# Mutating a minibinder against a 3-hydroxylacyl-ACP dehydratase

The target is 3-hydroxylacyl-ACP dehydratase from Burkholderiales.

Target sequence: MLNPPINIASLIPHQGAMCLLERVLEWDATRIRCSAISHRDPQHPLRTAAGLPAACGIEYAAQAVAVHGGLLAPQAGAPESAPIAGYLANARDVSWNVDRLDDLSGELAVEAEQLISEGGRSIYAFSLSHAGEIVMQGRVAVSLNFADQGTTAGGAA

Starting binder: MSEIEKIAEIFKKEAEKFDDDDDDFIYAVAKRKKDGDGYALFMKLKNPKNSEEIVKVLKRKAKKYPKNYKIKLYFKEYDGILYILLEIQKKR

Modelled complex:
Amino acid sequence: MLNPPINIASLIPHQGAMCLLERVLEWDATRIRCSAISHRDPQHPLRTAAGLPAACGIEYAAQAVAVHGGLLAPQAGAPESAPIAGYLANARDVSWNVDRLDDLSGELAVEAEQLISEGGRSIYAFSLSHAGEIVMQGRVAVSLNFADQGTTAGGAA
Amino acid sequence: MSEIEKIAEIFKKEAEKFDDDDDDFIYAVAKRKKDGDGYALFMKLKNPKNSEEIVKVLKRKAKKYPKNYKIKLYFKEYDGILYILLEIQKKR
């Protein structure tokens, strides 16, 4: 039996046009790969008069990481729900080589791989690609503060 | 920390003054590979105290750097979130 389709909108807090990802292509315990076409949408919420700035790629990465966290939550015994705690605390070592995302005519591939996961914090390496070429890459740190435990219990596992 | 990265940190710290005790402040400082020392700051603030004042303060701050840097500063609001996109590139 094939796995059911993944409903991205149910796994992130963003709704409507701000749900930037199209589908989950593959995932496992440490990685996720998604596609997106929203960068071509003239109604993209972050689109400016000059187009969609390349820095917006960071939000695509953040959403992919949030989706991955939501997919992992049932495996760790957490309830299946859209995470409130998909806080992207920061990004670092981020680089990019295009001026605008709306110039990219095909789908974006958004990939994220969990490098470290300790005490409710995770670091992911991410990349955005178009036509087989990386257009943005870096690392993002996620603070996983689940809504059911409004207070962090401390640093030890 | 490079000079451009320090500038991006100044904008980040200014925006942080308007964040309440909500944990929804997200930022990134990024280095552009294609054109050398280009940097970007992407920030999002959930339900900021005074988005008009944030915009005014950051626009005023950006005016301090036009001699040495090309600065592009964008603001978008969607569904209660203020997105702030800053691109800084050293002039040739």

All structures and outcomes here come from comparing computed models, and none has been measured.

## F42Q and Y78I

Binder Phe42 packs against target Leu46, Cys56 and Glu59. Binder Tyr78 rests on target Met18 and Pro45 and hydrogen-bonds to the backbone of Ala17.

The variant ranks lower than the starting design, which remains the incumbent, or best design so far. Gln42 trades the ring's packing for a hydrogen bond to target Glu59, while Ile78 still packs but has no hydroxyl to offer the backbone. Either change could be responsible.

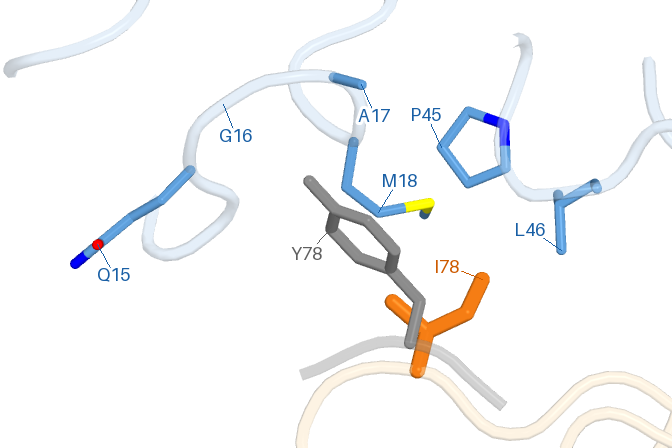
Y78I near target Ala17, Met18, Pro45 and Leu46, with the old side chain gray, the new one orange and target residues blue. These views use one predicted model apiece and draw its polar contacts as dashes; some don't hold up in repeat predictions, and the text doesn't count them.

## D23S and L85I

Asp23, in a binder loop, grazes target Tyr87 and Asn145. Leu85, on the binder's fourth strand, packs against target Pro53.

This pair brings a predicted gain and becomes the incumbent. Ser23 makes no lasting contact and Ile85 still meets target Pro53, so the contacts offer little explanation. Isoleucine's preference for strands may help.

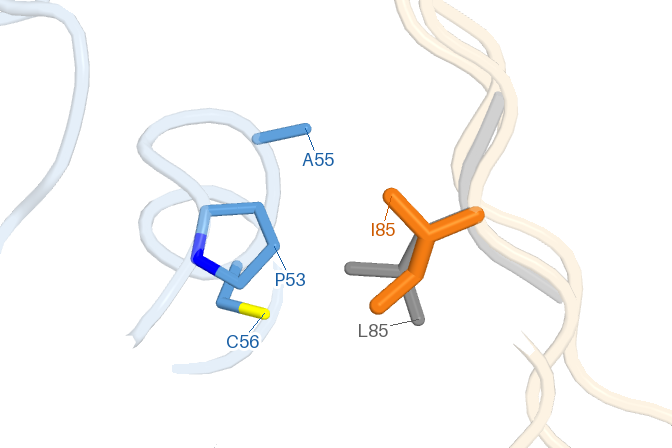
L85I beside target Pro53, Ala55 and Cys56.

## F25Y, A28M and A40V

Binder Phe25 brushes target Leu88 and Ala89, while binder Ala28 and Ala40 pack on target Ile58 and Trp96, respectively.

Together, the mutations are expected to reduce affinity. Met28 and Val40 keep the same partners, Tyr25 has none, and binder Ile26 and Ile85 lose their packing on target Ala89 and Pro53. The added bulk may shift the binder's sheet.

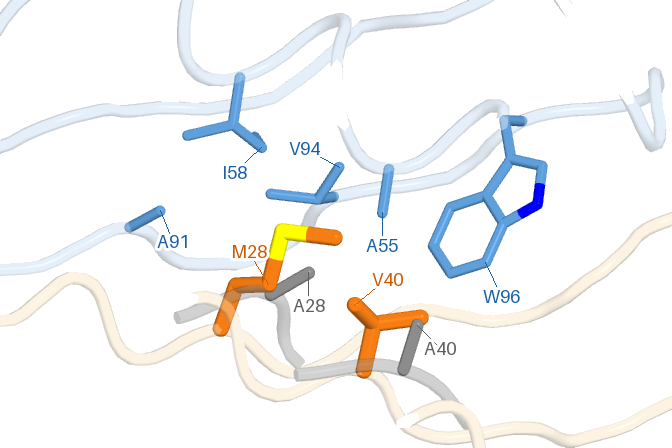
A28M and A40V with target Ile58, Ala91, Val94 and Trp96.

## D24V and Y83D

Binder Asp24 lies just within reach of target Tyr87, and binder Tyr83 covers target Met18 and Leu46.

The result is a large predicted loss. Val24 has no stable partner, Asp83 retains only target Leu46, and binder Tyr78 loses its bond to target Ala17. Other substitutions at 24 prove tolerable, so the likelier cause is replacing a ring with a charge against a hydrophobic patch.

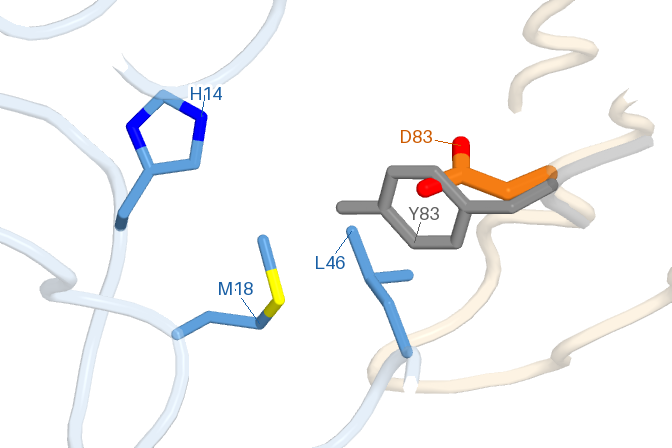
Y83D near target His14, Met18 and Leu46.

## F42M and K76I

Binder Phe42 spans target Leu46, Cys56 and Glu59. Binder Lys76 lies along target Leu46 and hydrogen-bonds to the backbone of Arg47.

The variant ranks below the incumbent. Met42 reaches only target Cys56, Ile76 keeps its packing without the hydrogen bond, and binder Ile85 leaves target Pro53. A flexible methionine probably cannot cover the same surface as a flat ring, though both mutations may contribute.

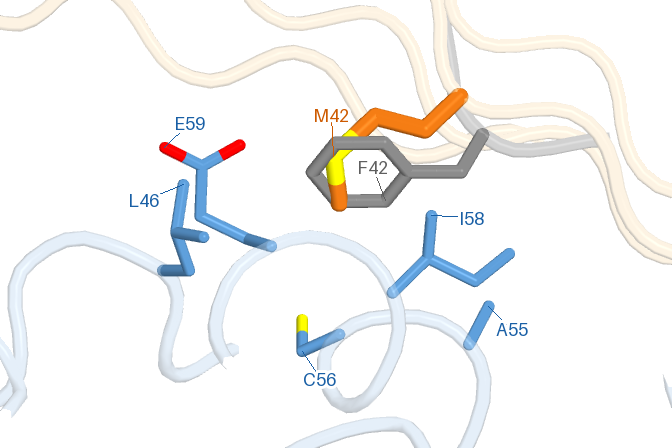
F42M among target Leu46, Ala55, Cys56, Ile58 and Glu59.

## F42Y and I85Y

Tyrosines replace binder Phe42, which touches target Leu46, Cys56 and Glu59, and binder Ile85, which touches target Pro53.

A predicted loss follows, despite new contacts. Tyr42 packs on target Ile58 and hydrogen-bonds to Glu59, and Tyr85 extends to target Ala55 and Cys56. However, position 42 gives up target Leu46 and Cys56, and binder Tyr74 and Tyr78 also lose interactions. The enlarged side chains may crowd one another.

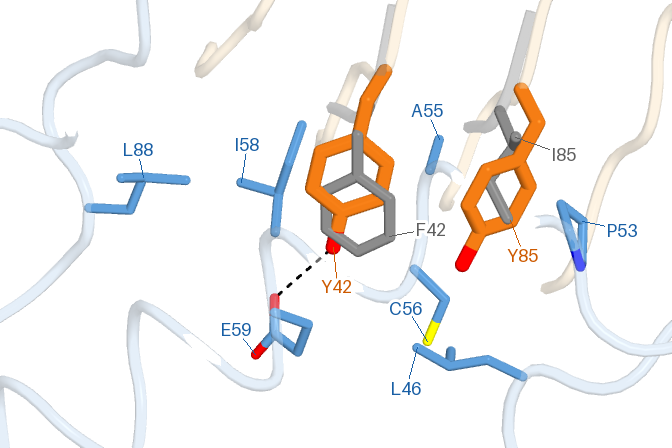
F42Y and I85Y with target Leu46, Pro53, Cys56, Ile58 and Glu59.

## D24Y and F25Q

On the binder's first strand, Asp24 skims target Tyr87, and Phe25 skims target Leu88 and Ala89.

The ranking hardly moves, and the incumbent stays. Tyr24 packs on target Gly86, and Gln25 forms a main-chain hydrogen bond with target Ala89. Extra contacts at this edge appear to be worth little.

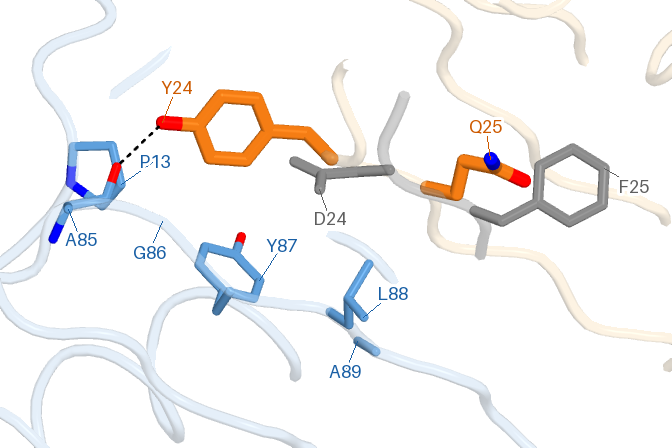
D24Y and F25Q near target Gly86, Tyr87, Leu88 and Ala89.

## A30N and K76L

Binder Ala30 lightly contacts target Val94. Binder Lys76 packs on target Leu46 and bonds to the Arg47 backbone.

This combination is expected to reduce affinity. Asn30 sits against target Val94 and Trp96, a largely nonpolar setting for an amide. Leu76 packs on target Leu46 and Thr48 but cannot make the hydrogen bond. Either mismatch could account for the loss.

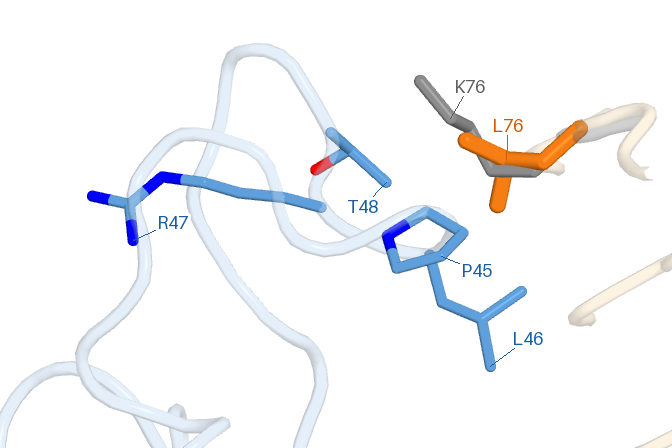
K76L along target Pro45, Leu46, Arg47 and Thr48.

## I26A, L73F and K76N

Binder Ile26 packs on target Ala89, binder Leu73 has no persistent contact, and binder Lys76 engages target Leu46 and Arg47.

The variant ranks lower. Ala26 shifts to target Leu88, and Phe73 stays out of contact. Asn76 still packs on target Leu46 and bonds to the backbones of both Pro45 and Arg47, so a missing hydrogen bond cannot explain every loss involving this position. Lysine's length or charge may matter, but no variant tests it alone.

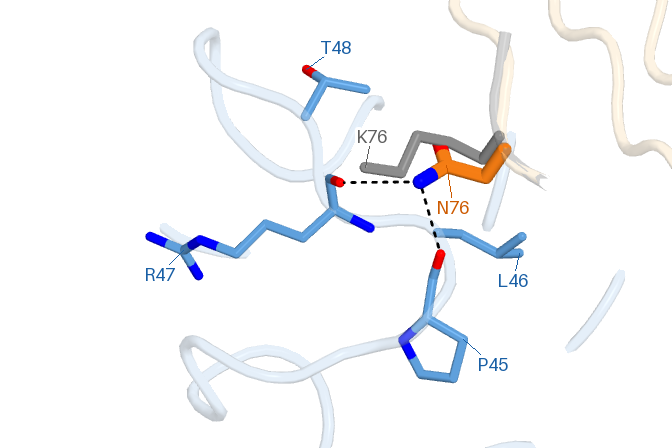
K76N along target Pro45, Leu46, Arg47 and Thr48.

## D24N and A28V

Binder Asp24 grazes target Tyr87, and binder Ala28 packs on target Ile58.

Predicted affinity is about unchanged, so neither mutation is kept. Asn24 has no regular partner, and Val28 only brushes target Ala91. Binder Ile26 loses target Ala89, but binder Tyr27 and Val29 gain packing, which may compensate.

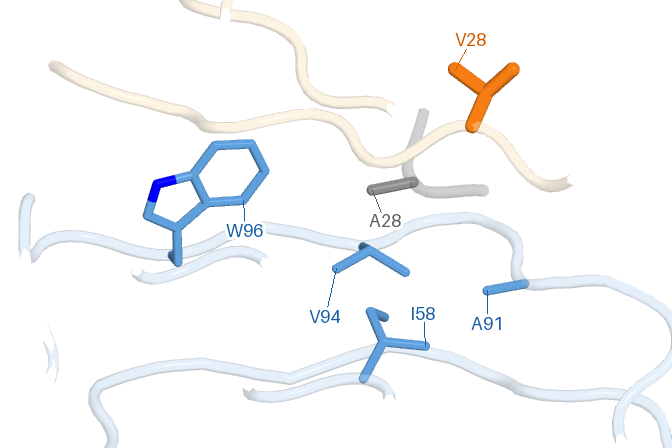
A28V near target Ile58, Ala91, Val94 and Trp96.

## K34D, G38Q and E77K

Lys34, in a binder loop, makes glancing contact with target Asn97. Binder Gly38 and Glu77 have no consistent target partners.

The variant ranks higher, and all three mutations enter the incumbent. Gln38 now packs on target Trp96, whose broad ring offers surface that glycine could not reach. This is a plausible source of the gain, although Asp34 and Lys77, which lack steady contacts, could act indirectly.

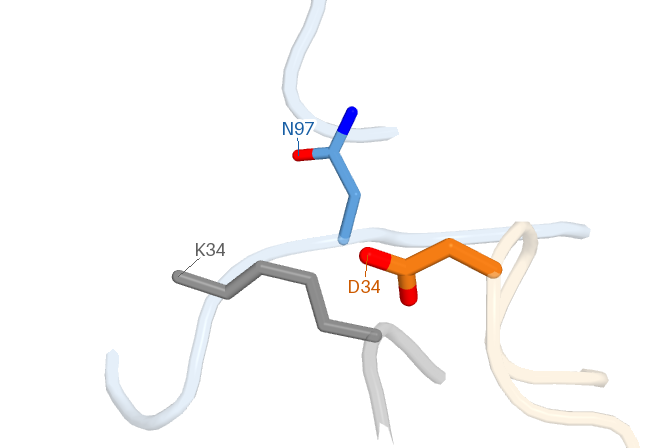
K34D near target Asn97.

## D24N and Y27L

In the new incumbent, binder Asp24 packs on target Tyr87, and binder Tyr27 pairs its backbone with that of target Ala91.

No clear gain or loss is predicted, and the incumbent stands. Asn24 makes only faint contacts, while Leu27 bonds to the backbones of target Ala89 and Ala91. Strand pairing uses main-chain atoms, which probably explains why the ring is dispensable.

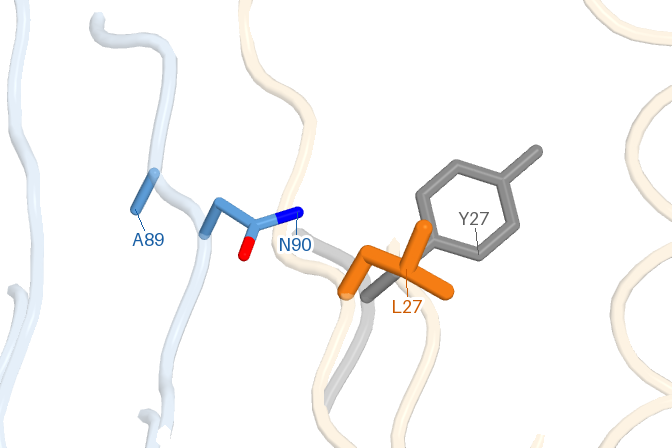
Y27L beside target Ala89 and Asn90.

## V29F and K46R

Binder Val29 only just reaches target Val94, and binder Lys46 has no stable contact.

These mutations are expected to enhance affinity, and both are carried forward. Phe29 merely grazes target Ala91 and Val94, as Arg46 does target Tyr87. Binder Tyr27 and Lys44 even lose hydrogen bonds to target Ala91 and His14. The contacts do not explain this gain.

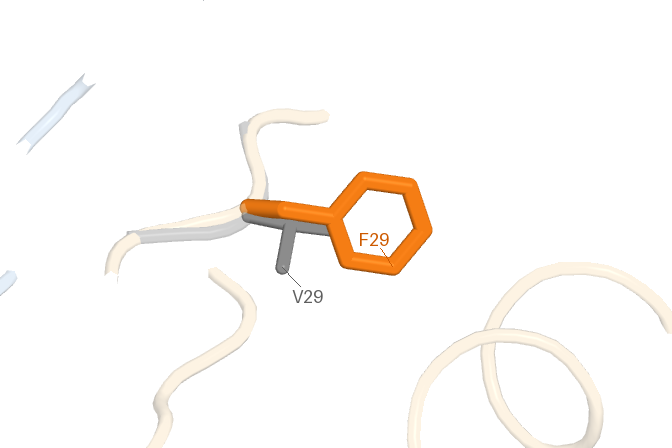
V29F, with no target residue close enough to be drawn.

## A28Q and R32W

Binder Ala28 now packs on target Ile58 and Ala91. Binder Arg32 lies against target Trp96 and Val98 and forms a salt bridge with Asp99.

The variant ranks far lower. Gln28 moves to target Val94 and Trp96, while Trp32 packs on target Trp96 and Asn97 without the salt bridge. Binder Lys33 also loses its backbone bond to target Trp96. Both the lost charge pair and a long polar residue in a hydrophobic site are plausible causes.

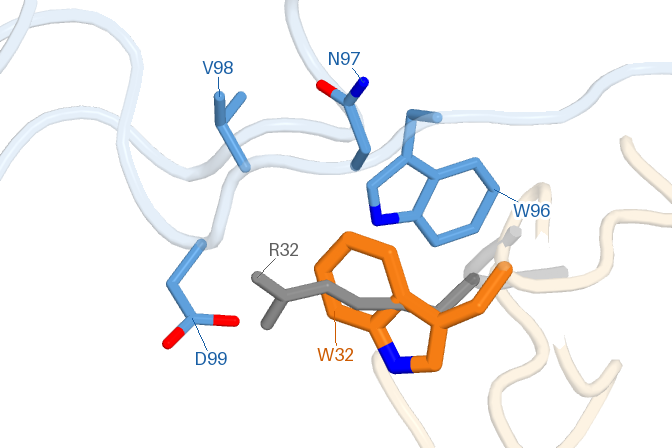
R32W with target Trp96, Asn97, Val98 and Asp99.

## D21N, I26V and A28V

Binder Asp21 has no lasting contact. Binder Ile26 packs on target Leu88 and Ala89, and binder Ala28 on target Ile58 and Ala91.

The variant ranks level with the incumbent and is set aside. Asn21 remains out of contact, Val26 gives up target Ala89, and Val28 adds target Val94. Position 28 seems to accept modest hydrophobic growth.

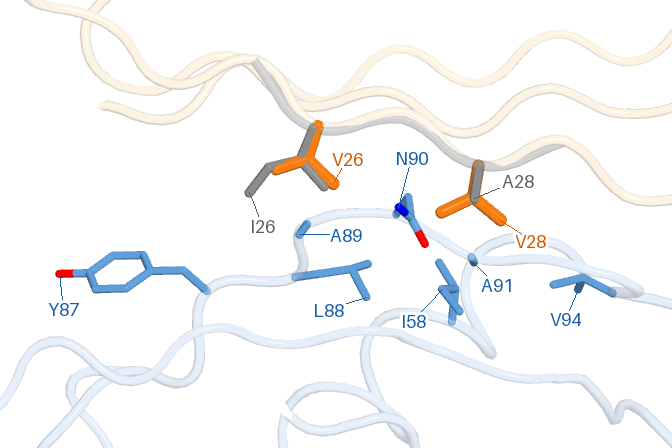
A28V and I26V near target Ile58, Leu88, Ala89, Ala91 and Val94.

## Y27L and F42M

Binder Tyr27 skims target Asn90 and Ala91. Binder Phe42 now contacts target Leu46, Ala55, Cys56, Ile58 and Glu59.

A large predicted loss results. Leu27 restores the backbone bond to target Ala91, but Met42 holds only target Cys56, and binder Ala28 loses its packing on Ala91. Since Y27L was tolerated earlier, removing the Phe42 ring is the likelier cause.

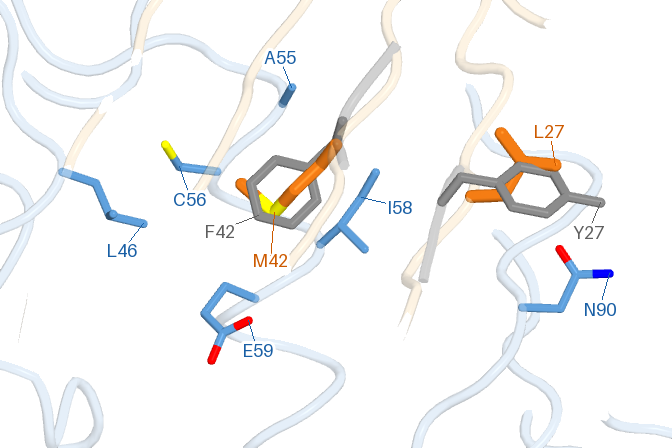
F42M and Y27L with target Leu46, Cys56, Ile58, Glu59 and Asn90.

## I26V, A28V and D79L

Binder Ile26 meets target Leu88 and Ala89, and binder Ala28 meets target Ile58 and Ala91. Asp79, in a binder loop, has no regular partner.

The prediction is essentially unchanged, leaving the incumbent in place. The valines repeat their earlier contacts, and Leu79 packs on target Gln15, apparently too peripheral an addition to matter.

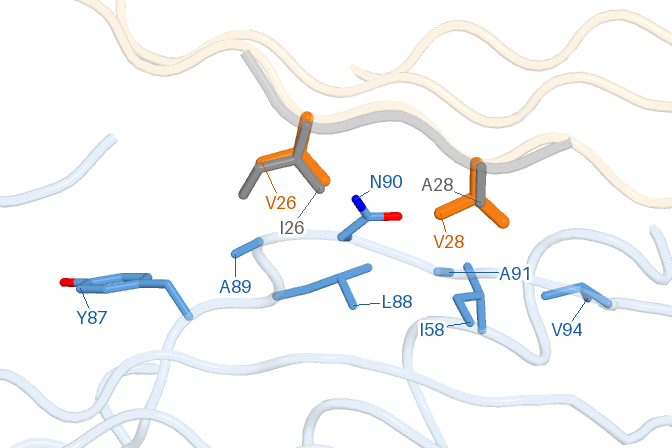
A28V and I26V beside target Ile58, Leu88, Ala89, Ala91 and Val94.

## What the predictions favor

The best design carries D23S, V29F, K34D, G38Q, K46R, E77K and L85I. It ranks far above the start, with a confidently predicted interface.

Final binder: MSEIEKIAEIFKKEAEKFDDDDSDFIYAFAKRKDDGDQYALFMKLRNPKNSEEIVKVLKRKAKKYPKNYKIKLYFKKYDGILYIILEIQKKR

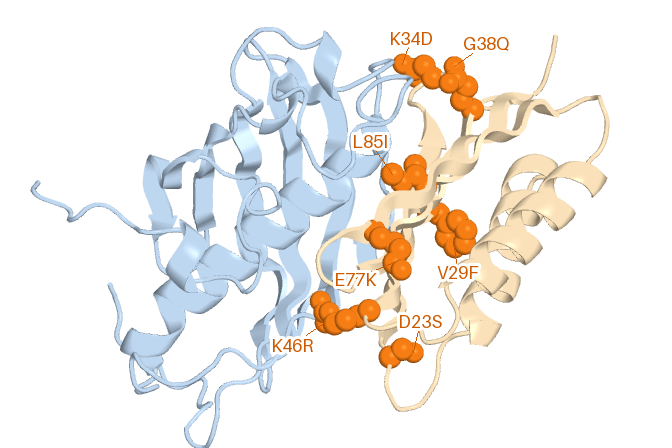
The final complex, with the target pale blue, the binder pale orange and side chains that differ from the start as orange spheres.

The predictions favor a phenylalanine at binder position 42, covering target Leu46 and the helical residues from Ala55 to Glu59. Every variant replacing it ranks lower, though always alongside another mutation. Binder Tyr83 and Tyr78 cover the patch around target Met18, with Tyr78 also bonding to the loop's backbone, and binder Tyr74 and Ile85 pack on target Pro53.

Binder Lys31 and Lys33 pair through their backbones with the target stretch from Val94 to Trp96, while binder Ala30, Gln38 and Ala40 pack around Trp96. Long, positive side chains appear to suit binder positions 32, 44 and 76, which meet target Asp99, Glu59 and the Arg47 backbone, respectively. Binder positions 26 and 28 accept compact hydrophobic residues, and 24 and 27 are more permissive.

The models argue against removing the rings at binder positions 42, 78 and 83, placing long side chains at 28, or putting polar groups in place of hydrophobic packing. New contacts alone are a poor guide, especially when they displace existing ones.